# Reshaping a helical minibinder around a target tyrosine

A tyrosine with phenylalanines for neighbours was the landmark of this site on the GST C-terminal domain-containing protein from Iodidimonas nitroreducens. A 69-residue helical minibinder was modelled against it. All structures and outcomes here came from computation, and none was confirmed by experiment.

Target sequence: MVIVESHDIIRYLDDHFPGPKLMPASHDEAARIRPWMELGDALQMSIKSLTYDRLFRDKFPPTEEKCAFYAAHQRNPDLVAFYRRFLDGFDPEDLKHYDEAVADFLARTNDQLGKTAWLAGDAITLADFSAVVNVHRATKLGHDLAAYPATLAWYETIEARPSFHQAITSYVP

Starting binder: MSKAKEAAKRLAEMFRKSEKKMFEFSRHYPNPNMVQTLSILAIAGKLDEEIDKAVEELLEKIIKDLEER

Backbone model:
Amino acid sequence: MVIVESHDIIRYLDDHFPGPKLMPASHDEAARIRPWMELGDALQMSIKSLTYDRLFRDKFPPTEEKCAFYAAHQRNPDLVAFYRRFLDGFDPEDLKHYDEAVADFLARTNDQLGKTAWLAGDAITLADFSAVVNVHRATKLGHDLAAYPATLAWYETIEARPSFHQAITSYVP
Amino acid sequence: MSKAKEAAKRLAEMFRKSEKKMFEFSRHYPNPNMVQTLSILAIAGKLDEEIDKAVEELLEKIIKDLEER
Repeated sequence: MVIVESHDIIRYLDDHFPGPKLMPASHDEAARIRPWMELGDALQMSIKSLTYDRLFRDKFPPTEEKCAFYAAHQRNPDLVAFYRRFLDGFDPEDLKHYDEAVADFLARTNDQLGKTAWLAGDAITLADFSAVVNVHRATKLGHDLAAYPATLAWYETIEARPSFHQAITSYVP
Repeated sequence: MSKAKEAAKRLAEMFRKSEKKMFEFSRHYPNPNMVQTLSILAIAGKLDEEIDKAVEELLEKIIKDLEER
């Protein structure tokens, strides 16, 4: 059943084409991009857990049968373990921590965007394109960007781009 | 014309039409943010030729996998 070994493909792209190589950047600019990419990667468990708990649980309820099926067929043990936690129910203290991590991420973008036009400086980079996906998902999880005015302004600028609309915001439930 | 661009548009349309497909995508993929970031870059024409080809292959594999579900 495992159809896309995304971990291996992303690892290859990250190892061979780290974030700065996907969009050409100076040495100094690459150093400013990397922390944002790392912060965004660290946030993925928080966003995914909240999404499953708040947006997917009612429509796609987990079952022991599916958990056993994934344990037998999924090659990525982290995905199997994640589905087990989805089935067992996420610890409420973990969910609180996940929301705090999302809010912290938004606060960090807001602080930086009060100082520079883009997350890594004066030009849009991979840091912005990666972060905007996280910010978009945070809004779907109920985080109000009005509390982060610099992030909101930046998000609206990127949201207006056709590439973002075609890839992400054109989604209609 | 970029082949990754067309794959990215097809994937986005699939998600636009089906929340179940988004659920299956996120269940199978440990870092869906990177896939969506690559989709934005592909549509914007920001990938060089070698990376565009690798991204197309990734996105087509994801689309095919999701169509089988």

The landmark was the target's Tyr52, which met Phe23, Ser26 and Arg27 from the binder's second helix. The binder's third helix lay over target Phe129 and Val133, its first approached target Tyr171, and its fourth reached target Ile9 and Phe17. Each variant was built on the best design so far, the incumbent, and compared with it.

## The aromatic patch and its surroundings

S26Y+Q36L made the modelled interaction much stronger. Binder Ser26 had hydrogen-bonded to target Tyr52, whereas the new tyrosine rested against both Tyr52 and Phe56 of the target. Binder Leu36 gave up the glutamine's hydrogen bond to target Arg137 but stayed against target Val133 and Ile168. Both replacements traded a polar bond for nonpolar surface, which plausibly suited these hydrophobic neighbours, though their shares could not be separated. This variant became the incumbent.

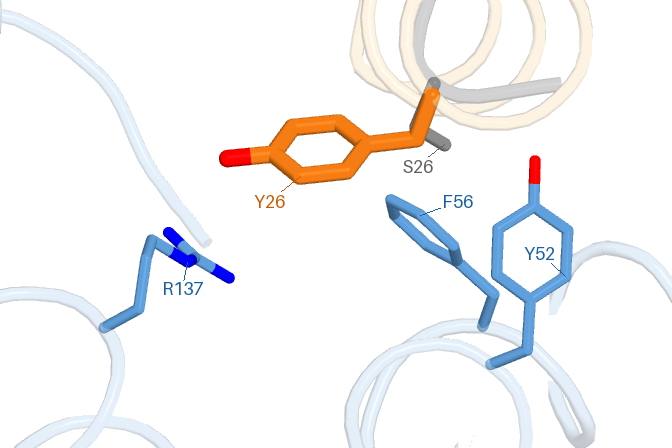
S26Y is shown with the old side chain in gray, the new one in orange, and target Tyr52, Phe56 and Arg137 in blue. In every panel, a dashed line is a polar contact in that particular model; the text follows the consensus of the predictions, so the two can differ.

With A12L, the binder was far less likely to bind, by the model. Leucine touched the same target residues as alanine, Ala167 and Tyr171, while binder Leu36 lost target Ile168. The larger side chain may have wedged apart a close fit, and alanine stayed.

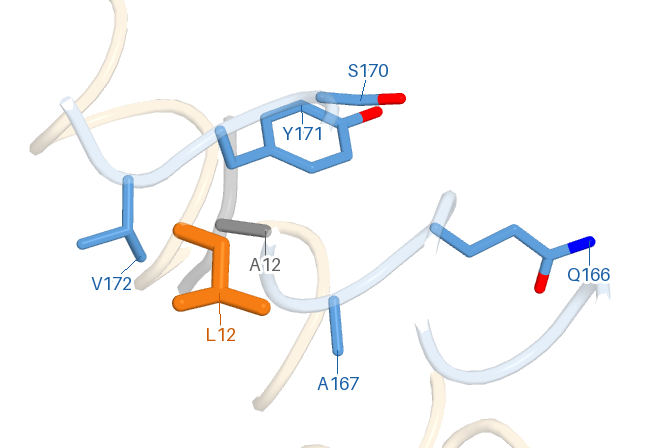
A12L is shown near target Ala167, Ser170 and Tyr171.

F15L+N31D weakened the modelled interaction sharply and was discarded. Binder Leu15 still reached target Tyr171, though without an aromatic ring. In the binder's loop, Asn31 had hydrogen-bonded to target Asp41, and aspartate put a negative charge beside that acid instead. Repulsion was a plausible cost, but either replacement could have been responsible.

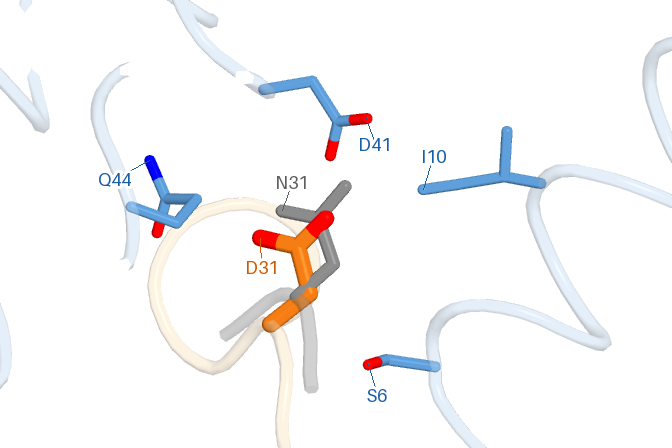
N31D is shown near target Asp41 and Gln44.

## Along the third and fourth helices

A54K left the binder less likely to bind, by the model. Binder Ala54 had only grazed target Leu13, while lysine lay against target Tyr12, Leu13 and Phe17. The added contact did not pay, perhaps because a charged group is costly to shelter among hydrophobic residues. The incumbent stood.

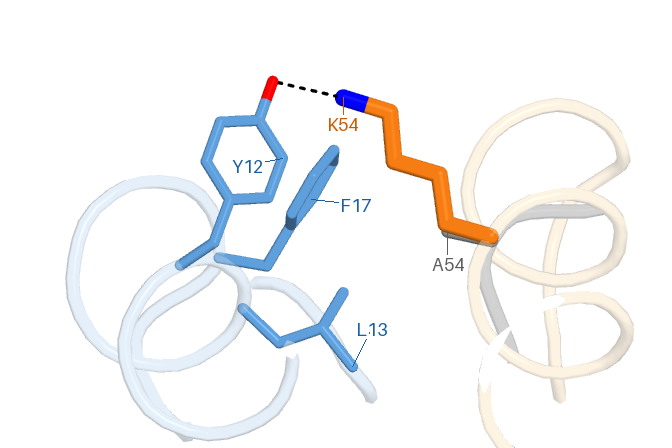
A54K is shown with target Tyr12, Leu13 and Phe17.

The modelled interaction grew stronger with A44D. Binder Ala44 had scarcely reached target Ser163, but aspartate hydrogen-bonded to it and formed a salt bridge with target Arg161. This lone replacement gave the new charge both an opposite charge and a hydrogen-bond donor, the likely source of the gain. It was carried forward.

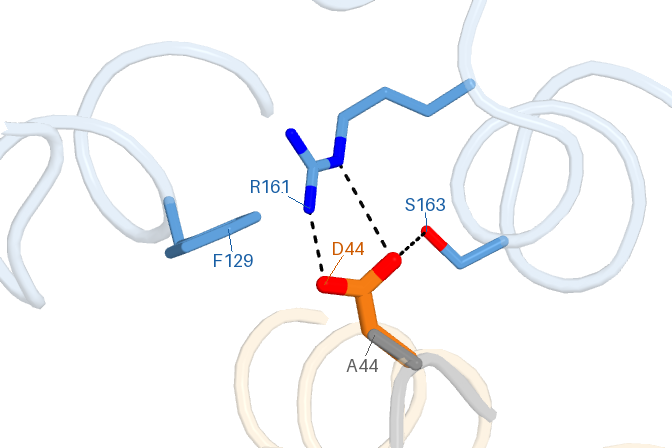
A44D is shown with target Phe129, Arg161 and Ser163.

K61M left the modelled interaction essentially unchanged. Methionine settled against target Ile9, which the binder's lysine had only brushed, but the closer contact brought no clear benefit. Lysine was kept.

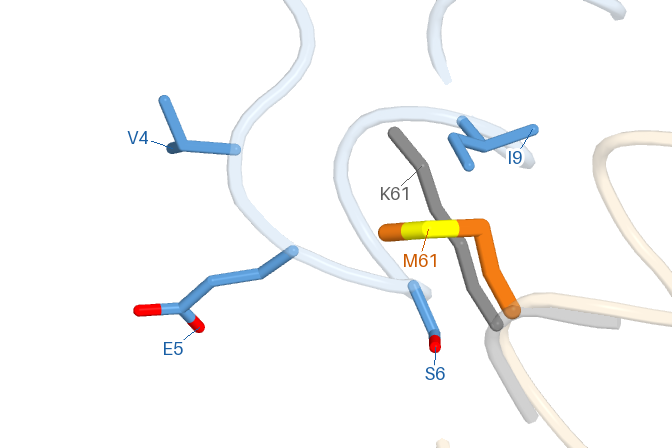
K61M is shown near target Ser6 and Ile9.

For P30A+I43V, the model made binding less likely. Binder Pro30 had rested on target Ser6, and alanine made only glancing contacts. Binder Val43 kept target Ser163 and Gln166 but lost Ala167. Both side chains had shrunk, and removing proline may also have loosened the loop. Neither replacement was retained.

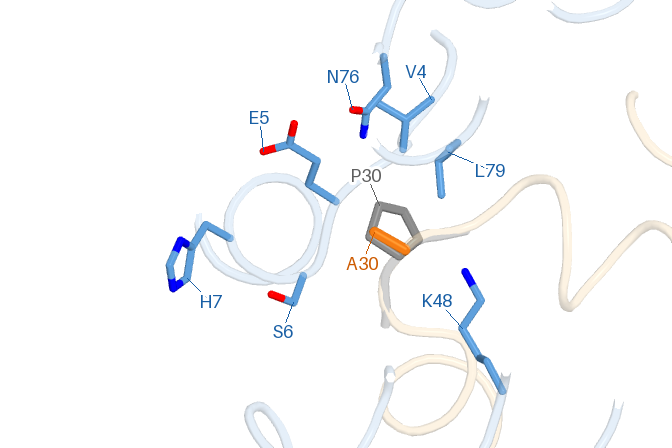
P30A is shown near target Glu5, Ser6, Lys48 and Leu79.

K46L+I51M strengthened the modelled interaction and gave a new incumbent. Binder Lys46 had placed a positive charge near target Arg161, and leucine removed that charge while leaning on target Phe129. Binder Met51 kept the isoleucine's contacts with target Phe17 and Lys21 and added Leu22. Binder Met34 also gained target Leu13, Phe17 and Pro18. Relief of repulsion and fuller hydrophobic packing could each have contributed.

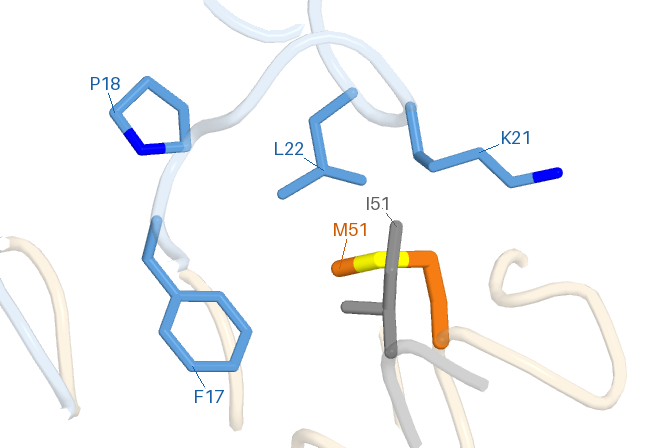
I51M is shown with target Phe17, Pro18, Lys21 and Leu22.

## The second helix and the loop beside Phe129

K20P+Y26W made the binder much less likely to bind, by the model, and was dropped. Binder Pro20 still touched target Phe60, as lysine had. Binder Trp26 extended beyond target Tyr52 to Phe56 and Arg137, but binder Glu19 lost target Phe60 and Pro173. Proline lacks the backbone hydrogen that helices use and may have distorted this one, although crowding by tryptophan could not be excluded.

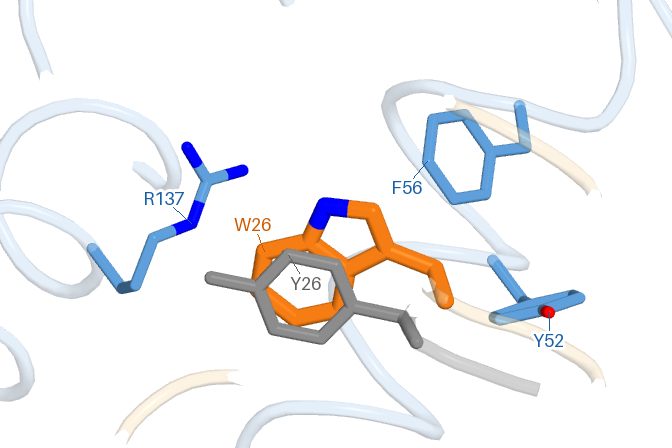
Y26W is shown with target Tyr52, Phe56 and Arg137.

The modelled interaction became weaker with L46Y+R69K. Binder Tyr46 kept the leucine's contact with target Phe129 and added target Met23. At the binder's end, Arg69 had hydrogen-bonded to target Ser6, while lysine found no lasting partner. That lost bond or the tyrosine's bulk might have explained the decline, and the incumbent remained.

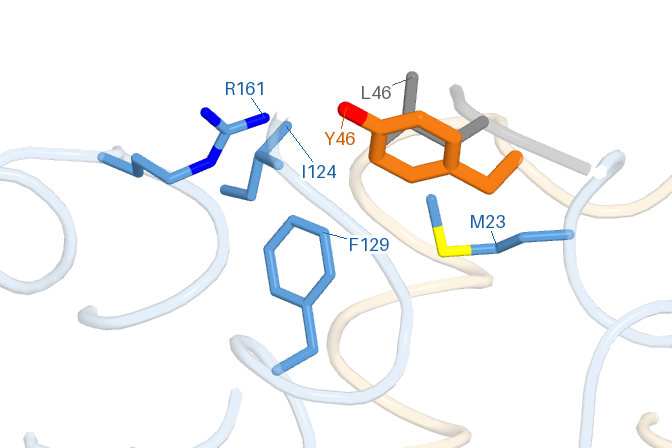
L46Y is shown near target Met23, Phe129 and Arg161.

## Around Tyr171 and Lys59

F15L, now alone, made binding far less likely, by the model. Binder Phe15 had lain against target Tyr171, which leucine hardly reached, and binder Glu19 lost target Pro173. The broad aromatic ring apparently supplied a fit that leucine could not, so it stayed. This replacement might also have accounted for the earlier F15L+N31D result, leaving the cost of N31D unknown.

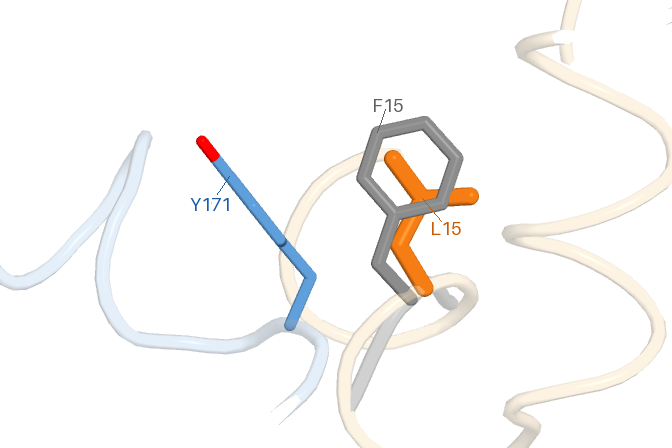
F15L is shown beside target Tyr171.

E19A+L41I greatly weakened the modelled interaction. Binder Glu19 had formed a salt bridge with target Lys59 while lying against target Phe56, Phe60 and Pro173. Alanine touched Lys59 and Phe60 but could not pair with the charge. Binder Ile41 kept the leucine's target partners, Leu22 and Phe129, which made position 19 the likelier cause. Both replacements were rejected.

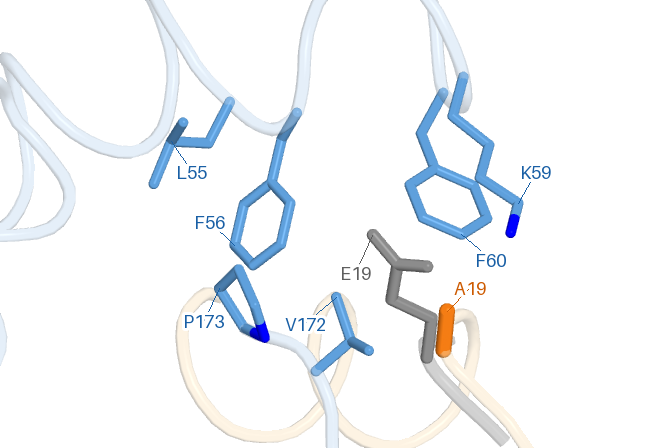
E19A is shown near target Phe56, Lys59, Phe60 and Pro173.

The binder was also much less likely to bind with E19L+E50R, by the model. Its two glutamates had formed salt bridges, Glu19 with target Lys59 and Glu50 with target Lys21, and neither new residue held a stable contact. The binder shifted on the target, and its Ala12 and Arg16 came away from target Tyr171. Losing both charge pairs may have unsettled it, and the glutamates were kept.

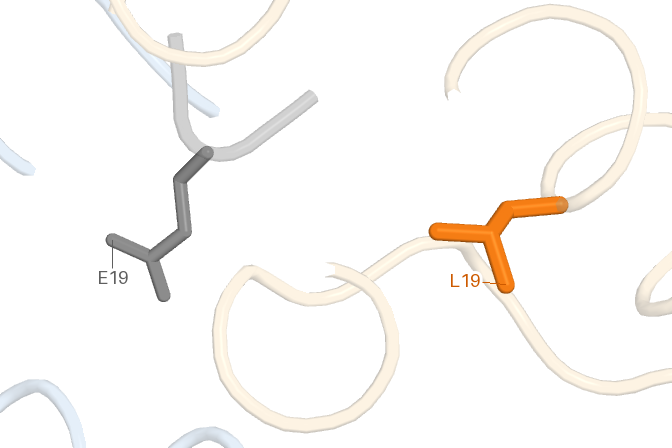
E19L is shown with the old binder overlaid on the new pose and no target residue near enough to draw.

F15N+E19N produced a far weaker modelled interaction and was set aside. Binder Asn15 still touched target Tyr171, but with a small polar group in place of a ring. Binder Asn19 retained only target Phe60, without the salt bridge. The result fitted a preference for phenylalanine and glutamate here, though it isolated neither.

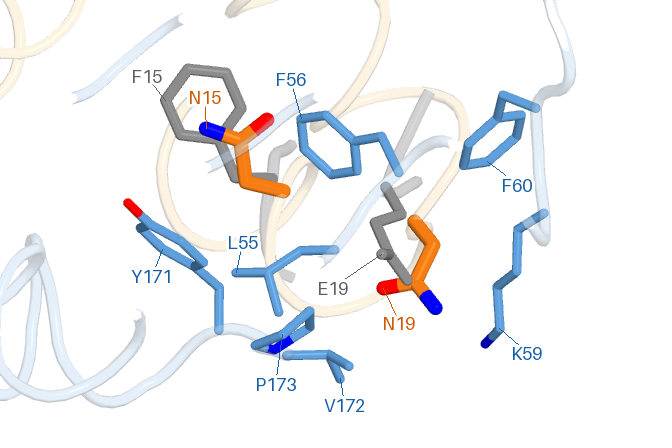
F15N+E19N is shown near target Lys59, Phe60 and Tyr171.

## The polar rim

By the model, R27E+E57D was far less likely to bind. Binder Arg27 had rested on target Tyr70, hydrogen-bonded to target Gln74, and made backbone hydrogen bonds with target Lys48 and Tyr52. Glutamate lost Gln74 and Lys48, though it gained a salt bridge with target Lys66 and a hydrogen bond to Tyr70. The shorter Asp57 of the binder lost its predecessor's hydrogen bond to target Tyr12. The new salt bridge evidently did not offset the losses, and the variant was not kept.

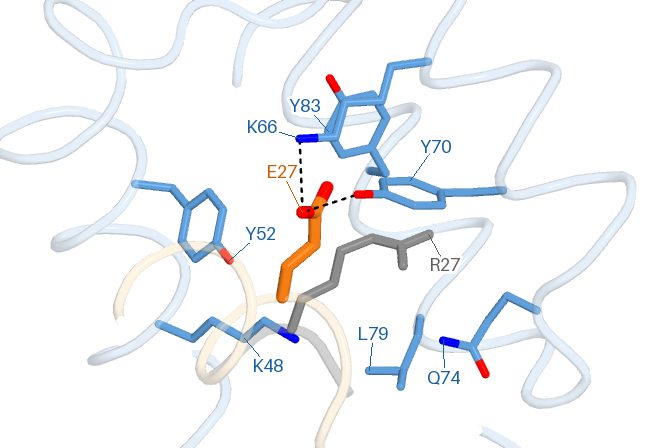
R27E is shown near target Tyr52, Lys66, Tyr70 and Gln74.

R27S by itself weakened the modelled interaction. Serine hydrogen-bonded to target Tyr52 but lost target Lys48, Tyr70 and Gln74. Both replacements at this binder position had given up Gln74, suggesting that arginine's reach and hydrogen-bond donors mattered. Arginine remained.

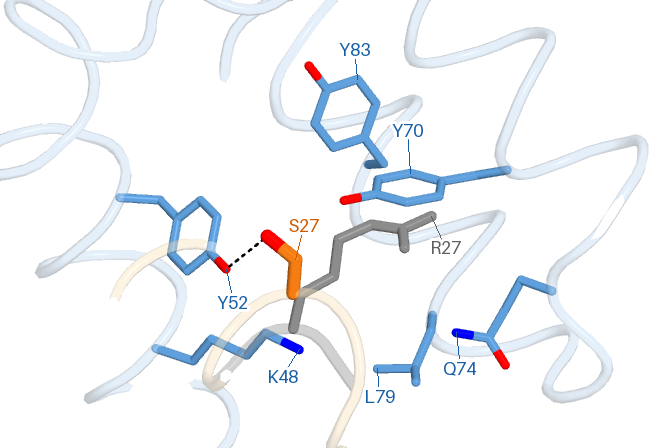
R27S is shown near target Tyr52, Tyr70 and Gln74.

R16Q+D65W lowered the modelled likelihood of binding. Binder Arg16 had lain against target Tyr171, whereas glutamine hydrogen-bonded to target Ser170. Binder Asp65 had hydrogen-bonded to target Ser6 and touched target Ile9, but tryptophan found no consistent contact despite its size. Either loss could have mattered, and the incumbent was retained.

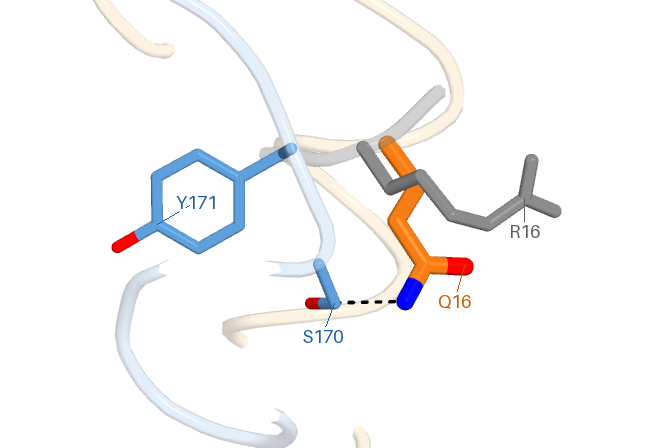
R16Q is shown with target Ser170 and Tyr171.

## The interface as a whole

The best design carried S26Y+Q36L+A44D+K46L+I51M. It was far more likely to bind than the starting binder, by the model, and its interface was predicted with confidence.

Final binder: MSKAKEAAKRLAEMFRKSEKKMFEFYRHYPNPNMVLTLSILAIDGLLDEEMDKAVEELLEKIIKDLEER

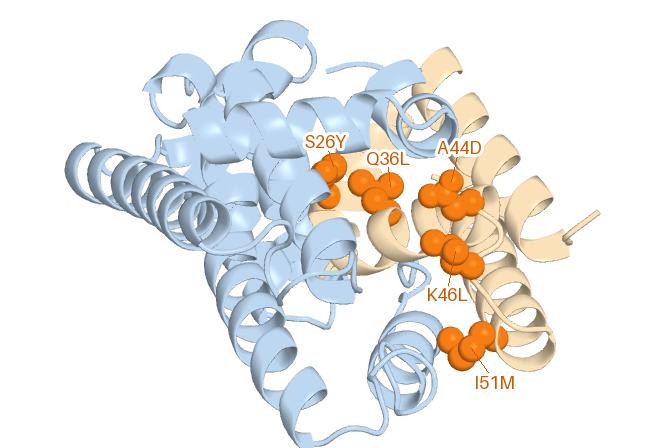
The final complex is shown with the target in pale blue, the binder in pale orange, and side chains that differ from the start as orange spheres.

The predictions favored hydrophobic cover on the target's nonpolar patches. Binder Phe23 and Tyr26 met target Tyr52, binder Leu36 covered target Val133 and Ile168, binder Leu46 met target Phe129, and binder Met51 lay on target Phe17 and Leu22. Support for the four new residues among these came only from paired replacements.

Single replacements gave clearer guidance. The model preferred a small alanine at binder position 12 and an aromatic ring at 15, both against target Tyr171. It also favored a long arginine at binder position 27, reaching target Tyr70 and Gln74, and an aspartate at 44, facing target Arg161 and Ser163. Binder Glu19, paired with target Lys59, looked worth preserving, although it was never replaced alone.

The predictions argued against added bulk at binder position 12 and a lysine on the hydrophobic patch at 54. Less certainly, they disfavored proline in the second helix, like charges beside target Asp41 or Arg161, and the loss of hydrogen bonds to target Ser6, Tyr12 or Gln74. Extra contact alone was not enough: the favored side chains matched their target neighbours in both size and chemistry.